# Swapping side chains in a nanobody against a Caldisphaera DUF4911 protein

The target is a DUF4911 domain-containing protein from Caldisphaera, or possibly one domain of it: MQHKKLYRIYFTEFNDENFENIVKILKDKYNSQVNVIKSNVIDEFRAIELYLDSDSYLGEIKNLITSLTSSQYVRVDFIDTTR

The starting binder is a 126-residue nanobody (VHH): QVQLQESGGGLVQAGGSLRLSCAASGNTSNILRMGWYRQAPGKERELVASISINGKTKYADSVKGRFTISRDNAKNTVYLQMNSLKPEDTAVYYCAAFVIYFGPSPYYPYREYIYWGQGTQVTVSS

Computed backbone of the complex, before any changes:
Amino acid sequence: MQHKKLYRIYFTEFNDENFENIVKILKDKYNSQVNVIKSNVIDEFRAIELYLDSDSYLGEIKNLITSLTSSQYVRVDFIDTTR
Amino acid sequence: QVQLQESGGGLVQAGGSLRLSCAASGNTSNILRMGWYRQAPGKERELVASISINGKTKYADSVKGRFTISRDNAKNTVYLQMNSLKPEDTAVYYCAAFVIYFGPSPYYPYREYIYWGQGTQVTVSS
């Protein structure tokens, strides 16, 4: 399925197993391409790319990630790739 | 803005011990990791030990078993206990704090930044 709306998700997560579980939950919930971006400097800073079909998911994704991690810093960006 | 204040360096005989301290002040809420690097004359700065705000540690192979990094979470202070010191441990030791800043746009979403202390000399005589 071709999804045109890129979301980038940033948060801290110190437990690798919990991070992998979060990635799995995102894949299962959205049935979508999920890419992990790895930091070379700060392993505990996590970045995920998620492609979806609309611009309406920002709040939902932020609430979901916030519920799955104890991070003080959860950011979700939307990037329109369809220009 | 993060300021780092190092203390505890000095001269010690081989086999001895020193304890370094580094207190962070300013905008410390974004610090994810603090640590110690060292630099001997004519050498590149190298990691000695680091610790995350959640207690995950990393050590250079050359110091494992001899050095211990710890953190007082309430004080934003890290400590380096250096035991069984060797002449090759002689260097300027620098405290570092690793910070994430979120950028203003999705195309530049964040920046990783390292704050450095002024350094403290450790000299191990034979």
């Amino acid at each position: 399925m071709q999804h045109k709306k890129l979301y980038r998700i940033y948060f801290t997560e110190f437990n690798d197993e919990n991070f992998e579980n979060i990635v799995k939950i995102l894949k299962d919930k959205y049935n979508s391409q999920v890419n992990v971006i790895k930091s070379n400097v700060i392993d505990e800073f996590r970045a995920i790319e998620l492609y979806l079909d609309s611009d309406s998911y920002l709040g939902e994704i932020k609430n979901l990630i916030t519920s799955l991690t104890s991070s003080q810093y959860v950011r979700v960006d939307f990037i329109d790739t369809t220009r | 803005q993060v300021q780092l204040q190092e203390s505890g360096g000095g001269l010690v005989q081989a086999g001895g011990s020193l304890r370094l301290s580094c207190a962070a002040s300013g905008n410390t809420s974004n610090i994810l990791r603090m640590g110690w690097y060292r630099q001997a004359p004519g050498k590149e700065r190298e990691l000695v030990a680091s610790i995350s705000i959640n207690g995950k540690t990393k050590y250079a192979d050359s110091v494992k078993g001899r050095f211990t990094i710890s953190r007082d979470n309430a004080k934003n202070t890290v400590y380096l206990q250096m035991n069984s010191l060797k002449p090759e441990d002689t260097a300027v030791y620098y405290c570092a704090a690793f910070v994430i800043y979120f950028g203003p746009s999705p195309y530049y979403p964040y920046r990783e930044y390292i704050y450095w202390g002024q350094g403290t000399q450790v000299t191990v005589s034979s």

On the target, the site includes strand residues R8, Y10, T12, F45, Y73 and R75. Beside them lie F14, a loop from K38 to E44 that mixes hydrophobic and charged side chains, and another from S70 to Q72. The binder reaches this surface with its three variable loops, CDR1, CDR2 and CDR3. Numbering runs sequentially along each chain and follows no antibody scheme.

All structures and binding outcomes here are computed, not measured. Each variant makes one swap in the current lead, which is the best design so far.

## 1. Y108G

According to the prediction, the Y108G variant binds the target better than the starting design. The CDR3 tyrosine has no steady contact with the target, and the glycine only grazes target R8, but the whole pose shifts. Binder L32 trades target T12 for F45 and Y73, binder I53 moves from target F14 to Y73, and binder K58 loses its salt bridge to target D43.

Glycine allows backbone shapes that other residues resist, so it may let the nanobody settle differently against the target's aromatic rings. Y108G is carried forward.

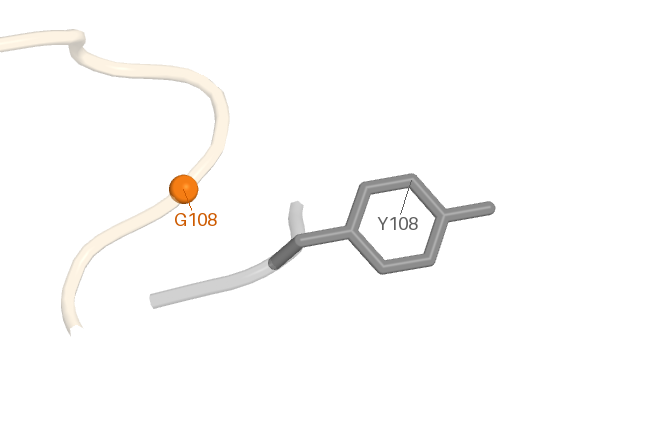
Y108G with the old binder laid onto the new pose, the old side chain gray and the new residue orange; target residues, blue in these close-ups, are too distant to appear. In every panel, a dashed line is a polar contact in that particular model; some don't hold up in repeat predictions, and the text doesn't count them.

## 2. G108R

Next comes G108R, and the resulting binder is predicted to be looser than the current lead. Like the earlier tyrosine, arginine finds no steady partner. The pose shifts, and binder L32, I53 and K58 revert to their starting contacts. Two very different large side chains give the same arrangement, which suggests that glycine's small size or flexibility is what counts. G108 stays.

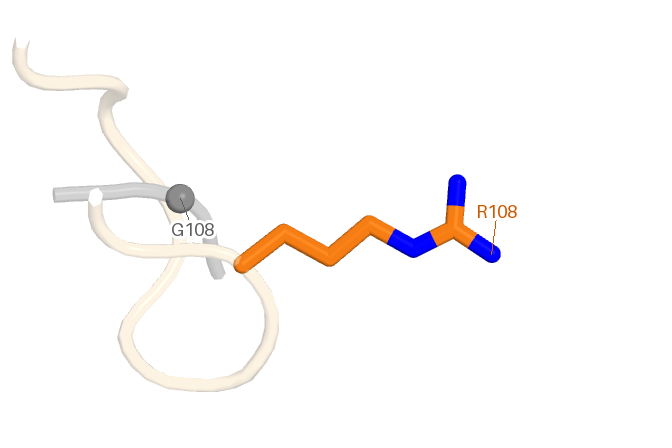
G108R with the old binder laid onto the new pose and no target residue near enough to draw.

## 3. E112L

Tested with E112L, the binder is predicted to bind far more weakly than the current lead. The CDR3 glutamate hydrogen-bonds to target S39 and rests against S39 and V41. With leucine, the complex cannot be placed reliably, so there are no new contacts to read. Leucine cannot accept a hydrogen bond, and that probably matters more than any packing it could offer. E112 is kept.

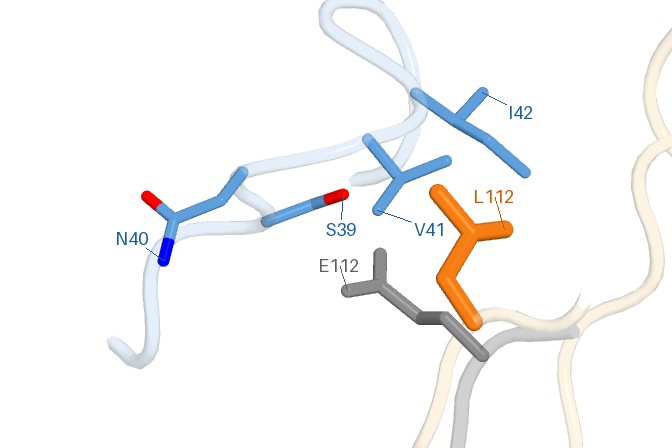
E112L laid onto the earlier design's pose, beside target S39, N40, V41 and I42.

## 4. I100V

With I100V, the modelled binder holds the target more firmly than the current lead does. In CDR3, isoleucine touches target I42 and F45, while valine, one carbon shorter, touches only F45. Binder E112 gains a hydrogen bond to the backbone of target V41, and the backbones of binder S105 and P106 lose theirs to target R8.

Trimming the side chain may let E112 seat better against the target loop, although the contacts alone do not explain why the trade pays. I100V joins Y108G in the current lead.

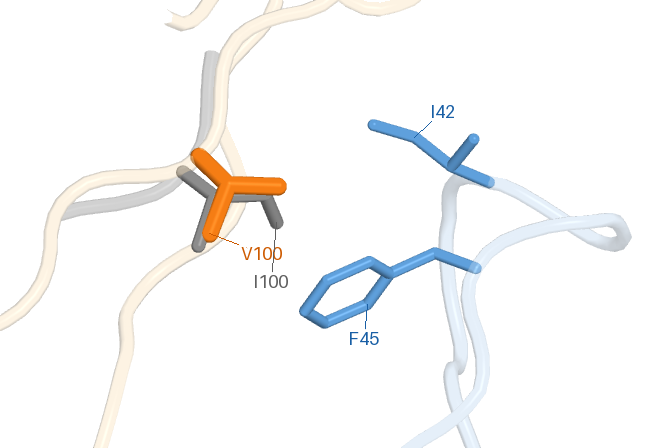
I100V with target I42 and F45.

## 5. I53L

The predicted verdict on I53L is that binding worsens relative to the current lead. Both isomers pack against target Y73 from CDR2, but with leucine the neighboring binder N54 loses its hydrogen bond to target T12. Isoleucine branches closer to the backbone, which may help keep that neighbor in position. The swap is dropped.

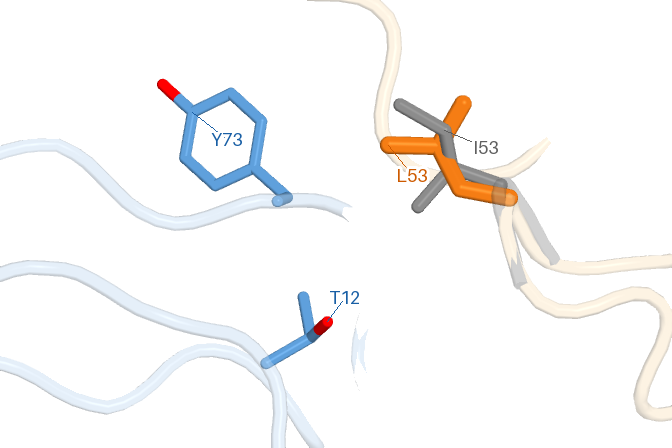
I53L with target T12 and Y73.

## 6. E112M

According to the prediction, the E112M variant binds far worse than the current lead. The CDR3 glutamate now hydrogen-bonds to target S39 and to the backbone of N40, V41 and I42, while also packing on V41. Methionine yields no dependable pose.

It has roughly glutamate's reach but lacks the carboxylate, a group well suited to a run of backbone NH groups. Together with E112L, this points to polar bonding as the job of this position. E112 stays.

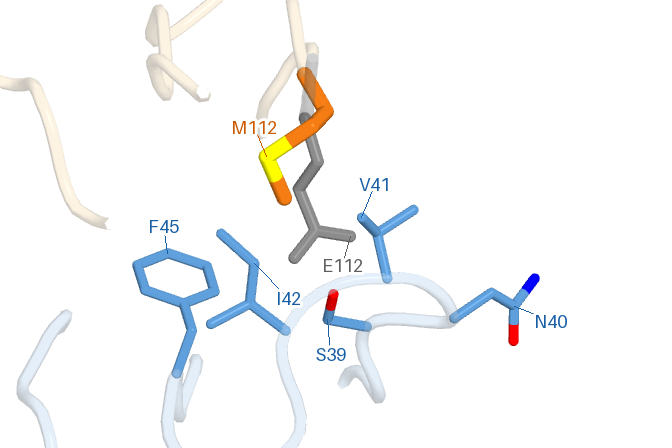
E112M with target S39, N40, V41, I42 and F45.

## 7. R33T

Here the swap is R33T, and the computed result is a much looser binder than the current lead. The CDR1 arginine forms a salt bridge with target E44, whereas the threonine variant has no trustworthy placement. Short and uncharged, threonine probably cannot stand in for that long, positive side chain. R33 is retained.

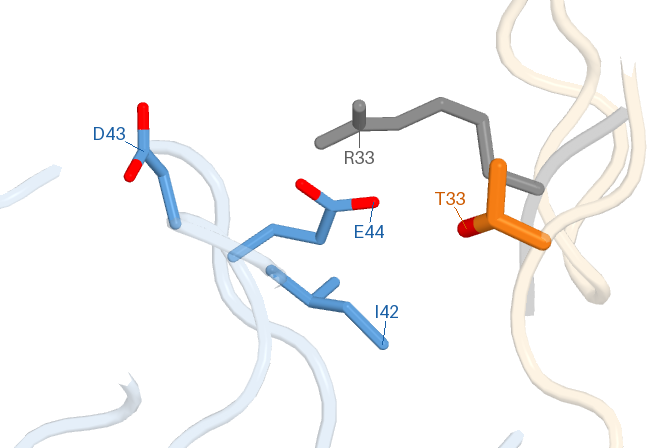
R33T with target I42, D43 and E44.

## 8. R33S

Tested with R33S, the binder is expected to bind far more weakly than the current lead. The salt bridge to target E44 is again removed, and the pose is again uncertain. Serine lacks threonine's methyl group, so that extra branch is unlikely to be the problem. A small hydroxyl side chain seems insufficient, and R33 stays.

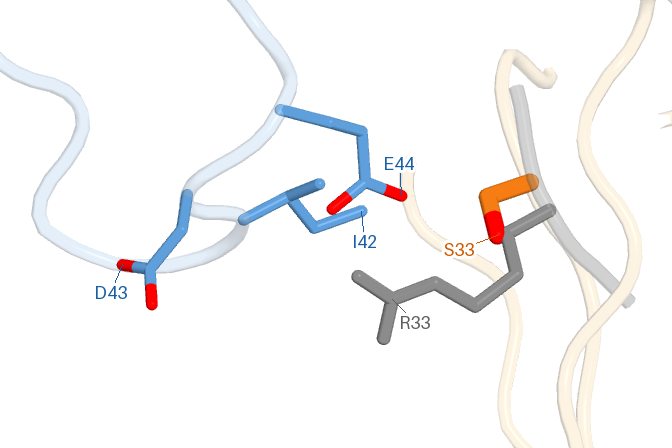
R33S with target I42, D43 and E44.

## 9. I114M

With I114M, the binder is predicted to hold the target much less firmly than the current lead does. This isoleucine, late in CDR3, rests on target V41, and methionine leaves the binding geometry unresolved. So modest a contact does not readily explain so large a loss. The stiffer, branched isoleucine may also support the loop that carries binder E112. The swap is discarded.

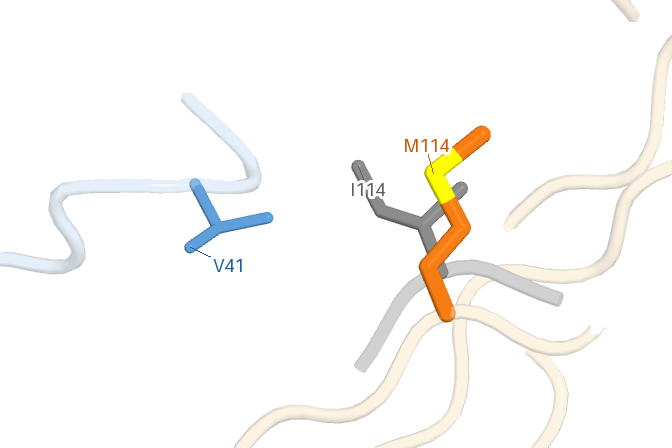
I114M with target V41.

## 10. F102W

The predicted verdict on F102W is that binding falls far below that of the current lead. The CDR3 phenylalanine nestles among target Y10, F45, Y73 and R75. Tryptophan is also aromatic, yet gives no reliable pose. Its larger double ring may not fit between these residues, so F102 remains.

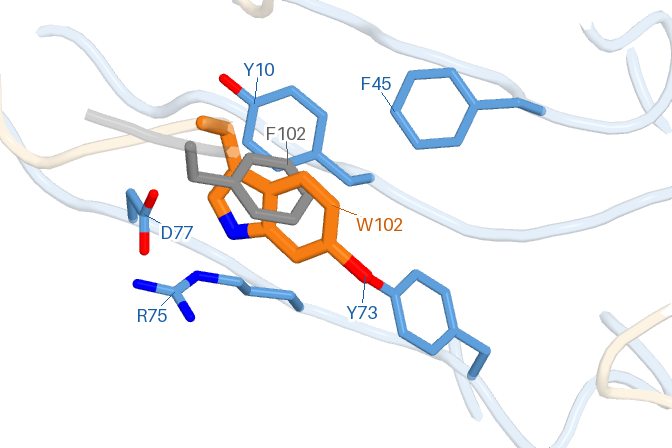
F102W with target Y10, F45, Y73, R75 and D77.

## 11. R33L

According to the prediction, the R33L variant binds far worse than the current lead. Leucine packs against target I42 in place of the salt bridge to E44. The backbone of binder G108 gains a hydrogen bond to target R8, but binder N30 and F102 lose contact with target Y73, and binder F98 with target I42.

Hydrophobic packing does no more to replace arginine than the small polar side chains do, and the missing charge pair is the likely common cause. R33 is kept.

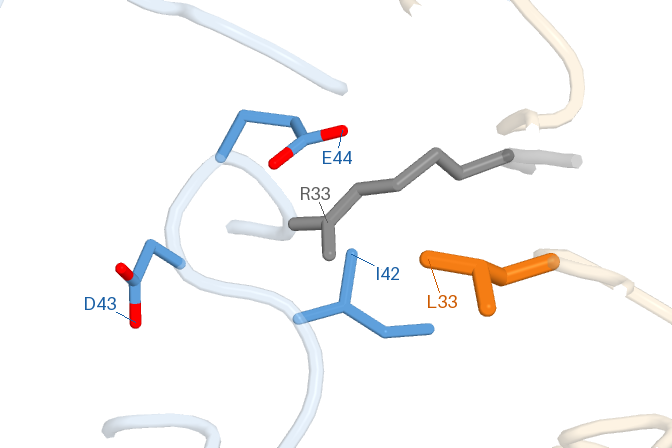
R33L with target I42, D43 and E44.

## 12. F102M

The next swap is F102M, and the resulting binder is predicted to be much looser than the current lead. Phenylalanine's packing among target Y10, F45, Y73 and R75 gives way to an uncertain pose. Methionine is hydrophobic but flexible, and probably cannot reproduce the flat, rigid face of a ring. F102 stays.

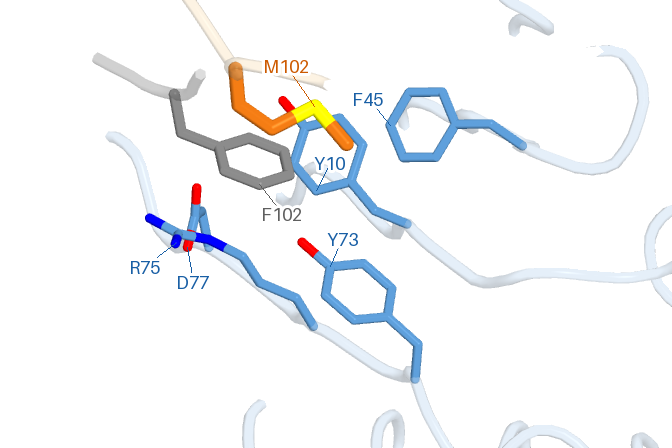
F102M laid onto the earlier design's pose, among target Y10, F45, Y73, R75 and D77.

## 13. F98V

Tested with F98V, the modelled binder binds more weakly than the current lead. Near the start of CDR3, valine touches target V41 and I42 just as phenylalanine does. However, binder F102 loses target Y73, and binder E112 loses its hydrogen bonds to the backbone of target N40 and V41. Binder S105 and P106 regain their backbone bonds to target R8.

The ring's bulk may therefore help position the rest of CDR3. F98 is retained.

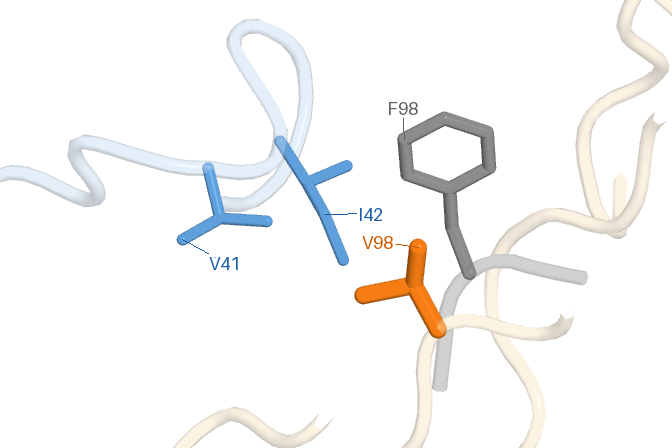
F98V with target V41 and I42.

## 14. S52L

With S52L, the binder is expected to hold the target far less firmly than the current lead does. The CDR2 serine lies against target F14. Leucine keeps that contact and also reaches target E44, while binder N54 loses its hydrogen bond to target T12. A bulky, greasy group may crowd the loop and sit poorly beside the charged E44. The swap is dropped.

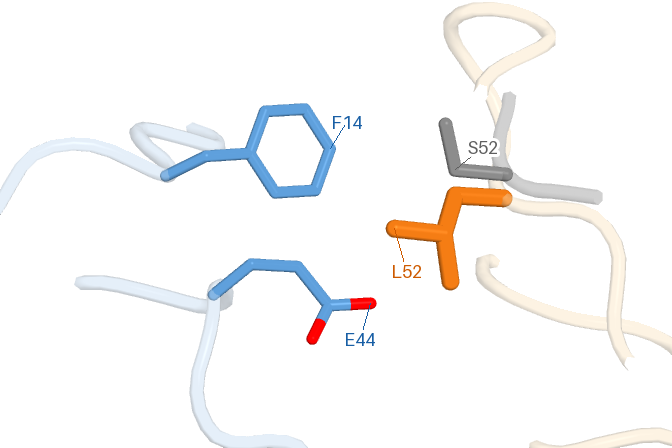
S52L with target F14 and E44.

## 15. F102L

The predicted verdict on F102L is that binding worsens against the current lead, though less severely than with tryptophan or methionine. Leucine keeps target Y10 and R75 but loses F45 and Y73. Binder N54 gains a hydrogen bond to the backbone of target Q72. Binder N30, however, loses its bond to target Y73, and binder E112 those to the backbone of target N40 and V41.

Compact leucine seems to fill part of the space that phenylalanine spans, suggesting that shape matters as well as hydrophobicity. F102 stays.

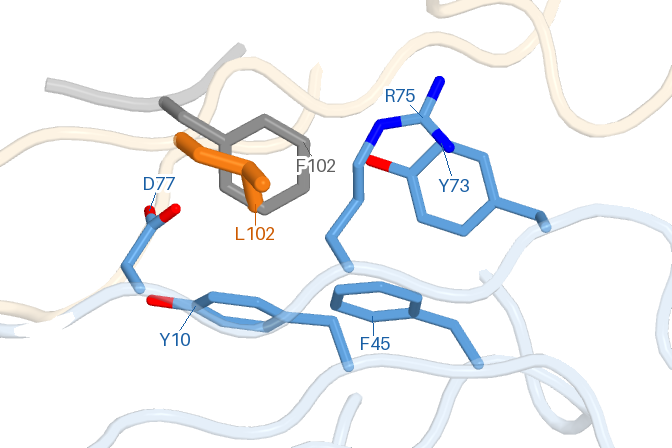
F102L with target Y10, F45, Y73, R75 and D77.

## 16. N30E

According to the prediction, the N30E variant binds about as well as the current lead. The CDR1 asparagine hydrogen-bonds to target Y73, while glutamate makes no lasting contact. Binder E112 also loses its bond to the backbone of target V41. These losses do not show in the outcome, which suggests that the N30 bond is dispensable. With no clear gain, N30 is kept.

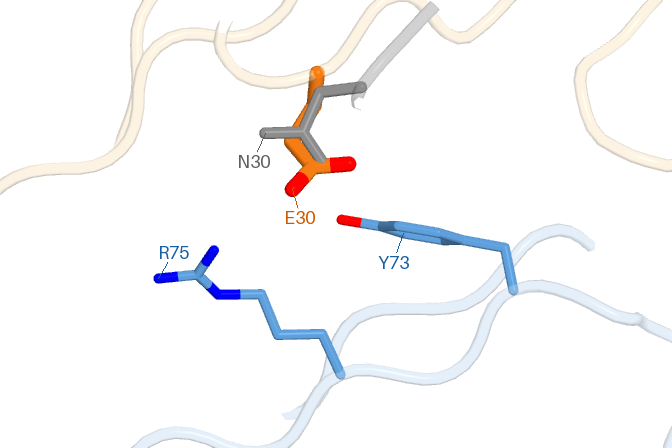
N30E with target Y73 and R75.

## 17. N54L

Now the swap is N54L, and the computed result is a far looser binder than the current lead. The CDR2 asparagine hydrogen-bonds to target T12 and packs on F14, whereas leucine only brushes T12, F14, S71 and Q72. Binder N30 loses its bond to target Y73, and binder E112 those to the backbone of target N40 and V41. Binder S105 and P106 regain backbone bonds to target R8.

This largely polar corner appears to need a hydrogen-bonding partner. The swap is discarded.

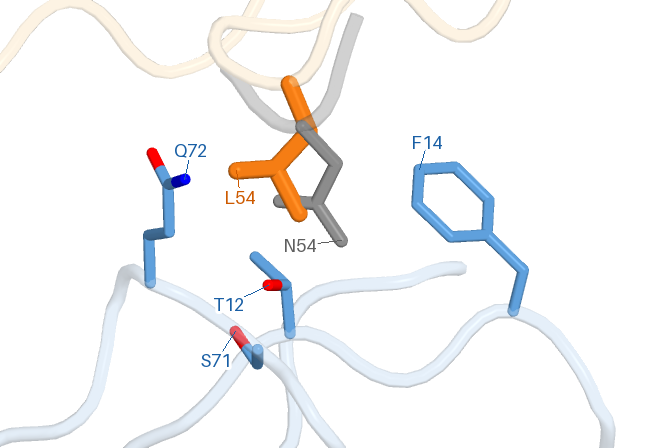
N54L with target T12, F14, S71 and Q72.

## 18. N54D

Tested with N54D, the binder is predicted to bind more strongly than the current lead. Aspartate keeps the hydrogen bond to target T12 and the packing on F14. It adds contact with target S71 and a hydrogen bond to the backbone of Q72.

Aspartate has nearly asparagine's shape, but both of its terminal atoms accept hydrogen bonds. That probably suits the hydroxyl and backbone donors here, which leucine cannot satisfy. N54D is carried forward.

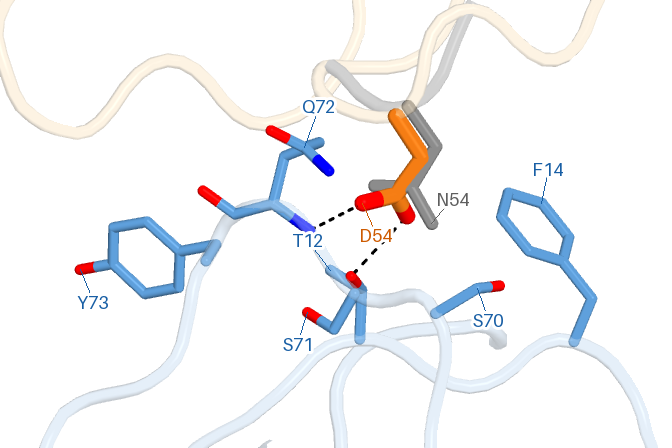
N54D with target T12, F14, S70, S71, Q72 and Y73.

## The final design

The best design combines Y108G, I100V and N54D: QVQLQESGGGLVQAGGSLRLSCAASGNTSNILRMGWYRQAPGKERELVASISIDGKTKYADSVKGRFTISRDNAKNTVYLQMNSLKPEDTAVYYCAAFVVYFGPSPYGPYREYIYWGQGTQVTVSS

It is predicted to bind far better than the starting nanobody, and its interface is modelled with confidence.

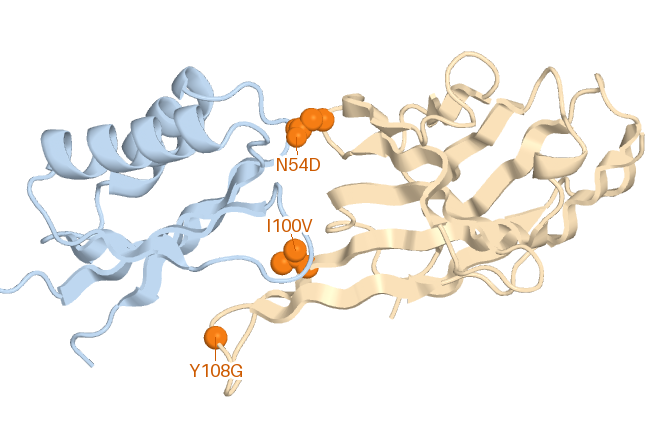
The final complex, with the target pale blue, the binder pale orange and the side chains that differ from the start as orange spheres.

## What this target wants from a binder

The predictions favor well-placed charged side chains around a closely fitted hydrophobic center. Binder position 33 needs arginine opposite target E44. Position 112 needs glutamate for target S39 and the backbone from N40 to I42, and position 54 does best with aspartate between target T12 and the backbone of Q72.

In the center, the predictions favor phenylalanine at binder position 102, against target Y10, F45 and R75, and at 98, against target V41 and I42. Valine suits position 100 on target F45, while isoleucine suits 53 on target Y73 and 114 on target V41. Binder L32, P109 and Y110 add packing, though no variant tests them. Position 52 does better small, position 108 does best as glycine, and position 30 tolerates glutamate.

The swaps to avoid, by these predictions, put hydrophobic side chains at 33, 54 or 112, short polar ones at 33, or bulk at 52 or 108. Even conservative hydrophobic swaps at 53, 102 and 114 lower predicted binding, so each must match the shape of its space as well as its chemistry.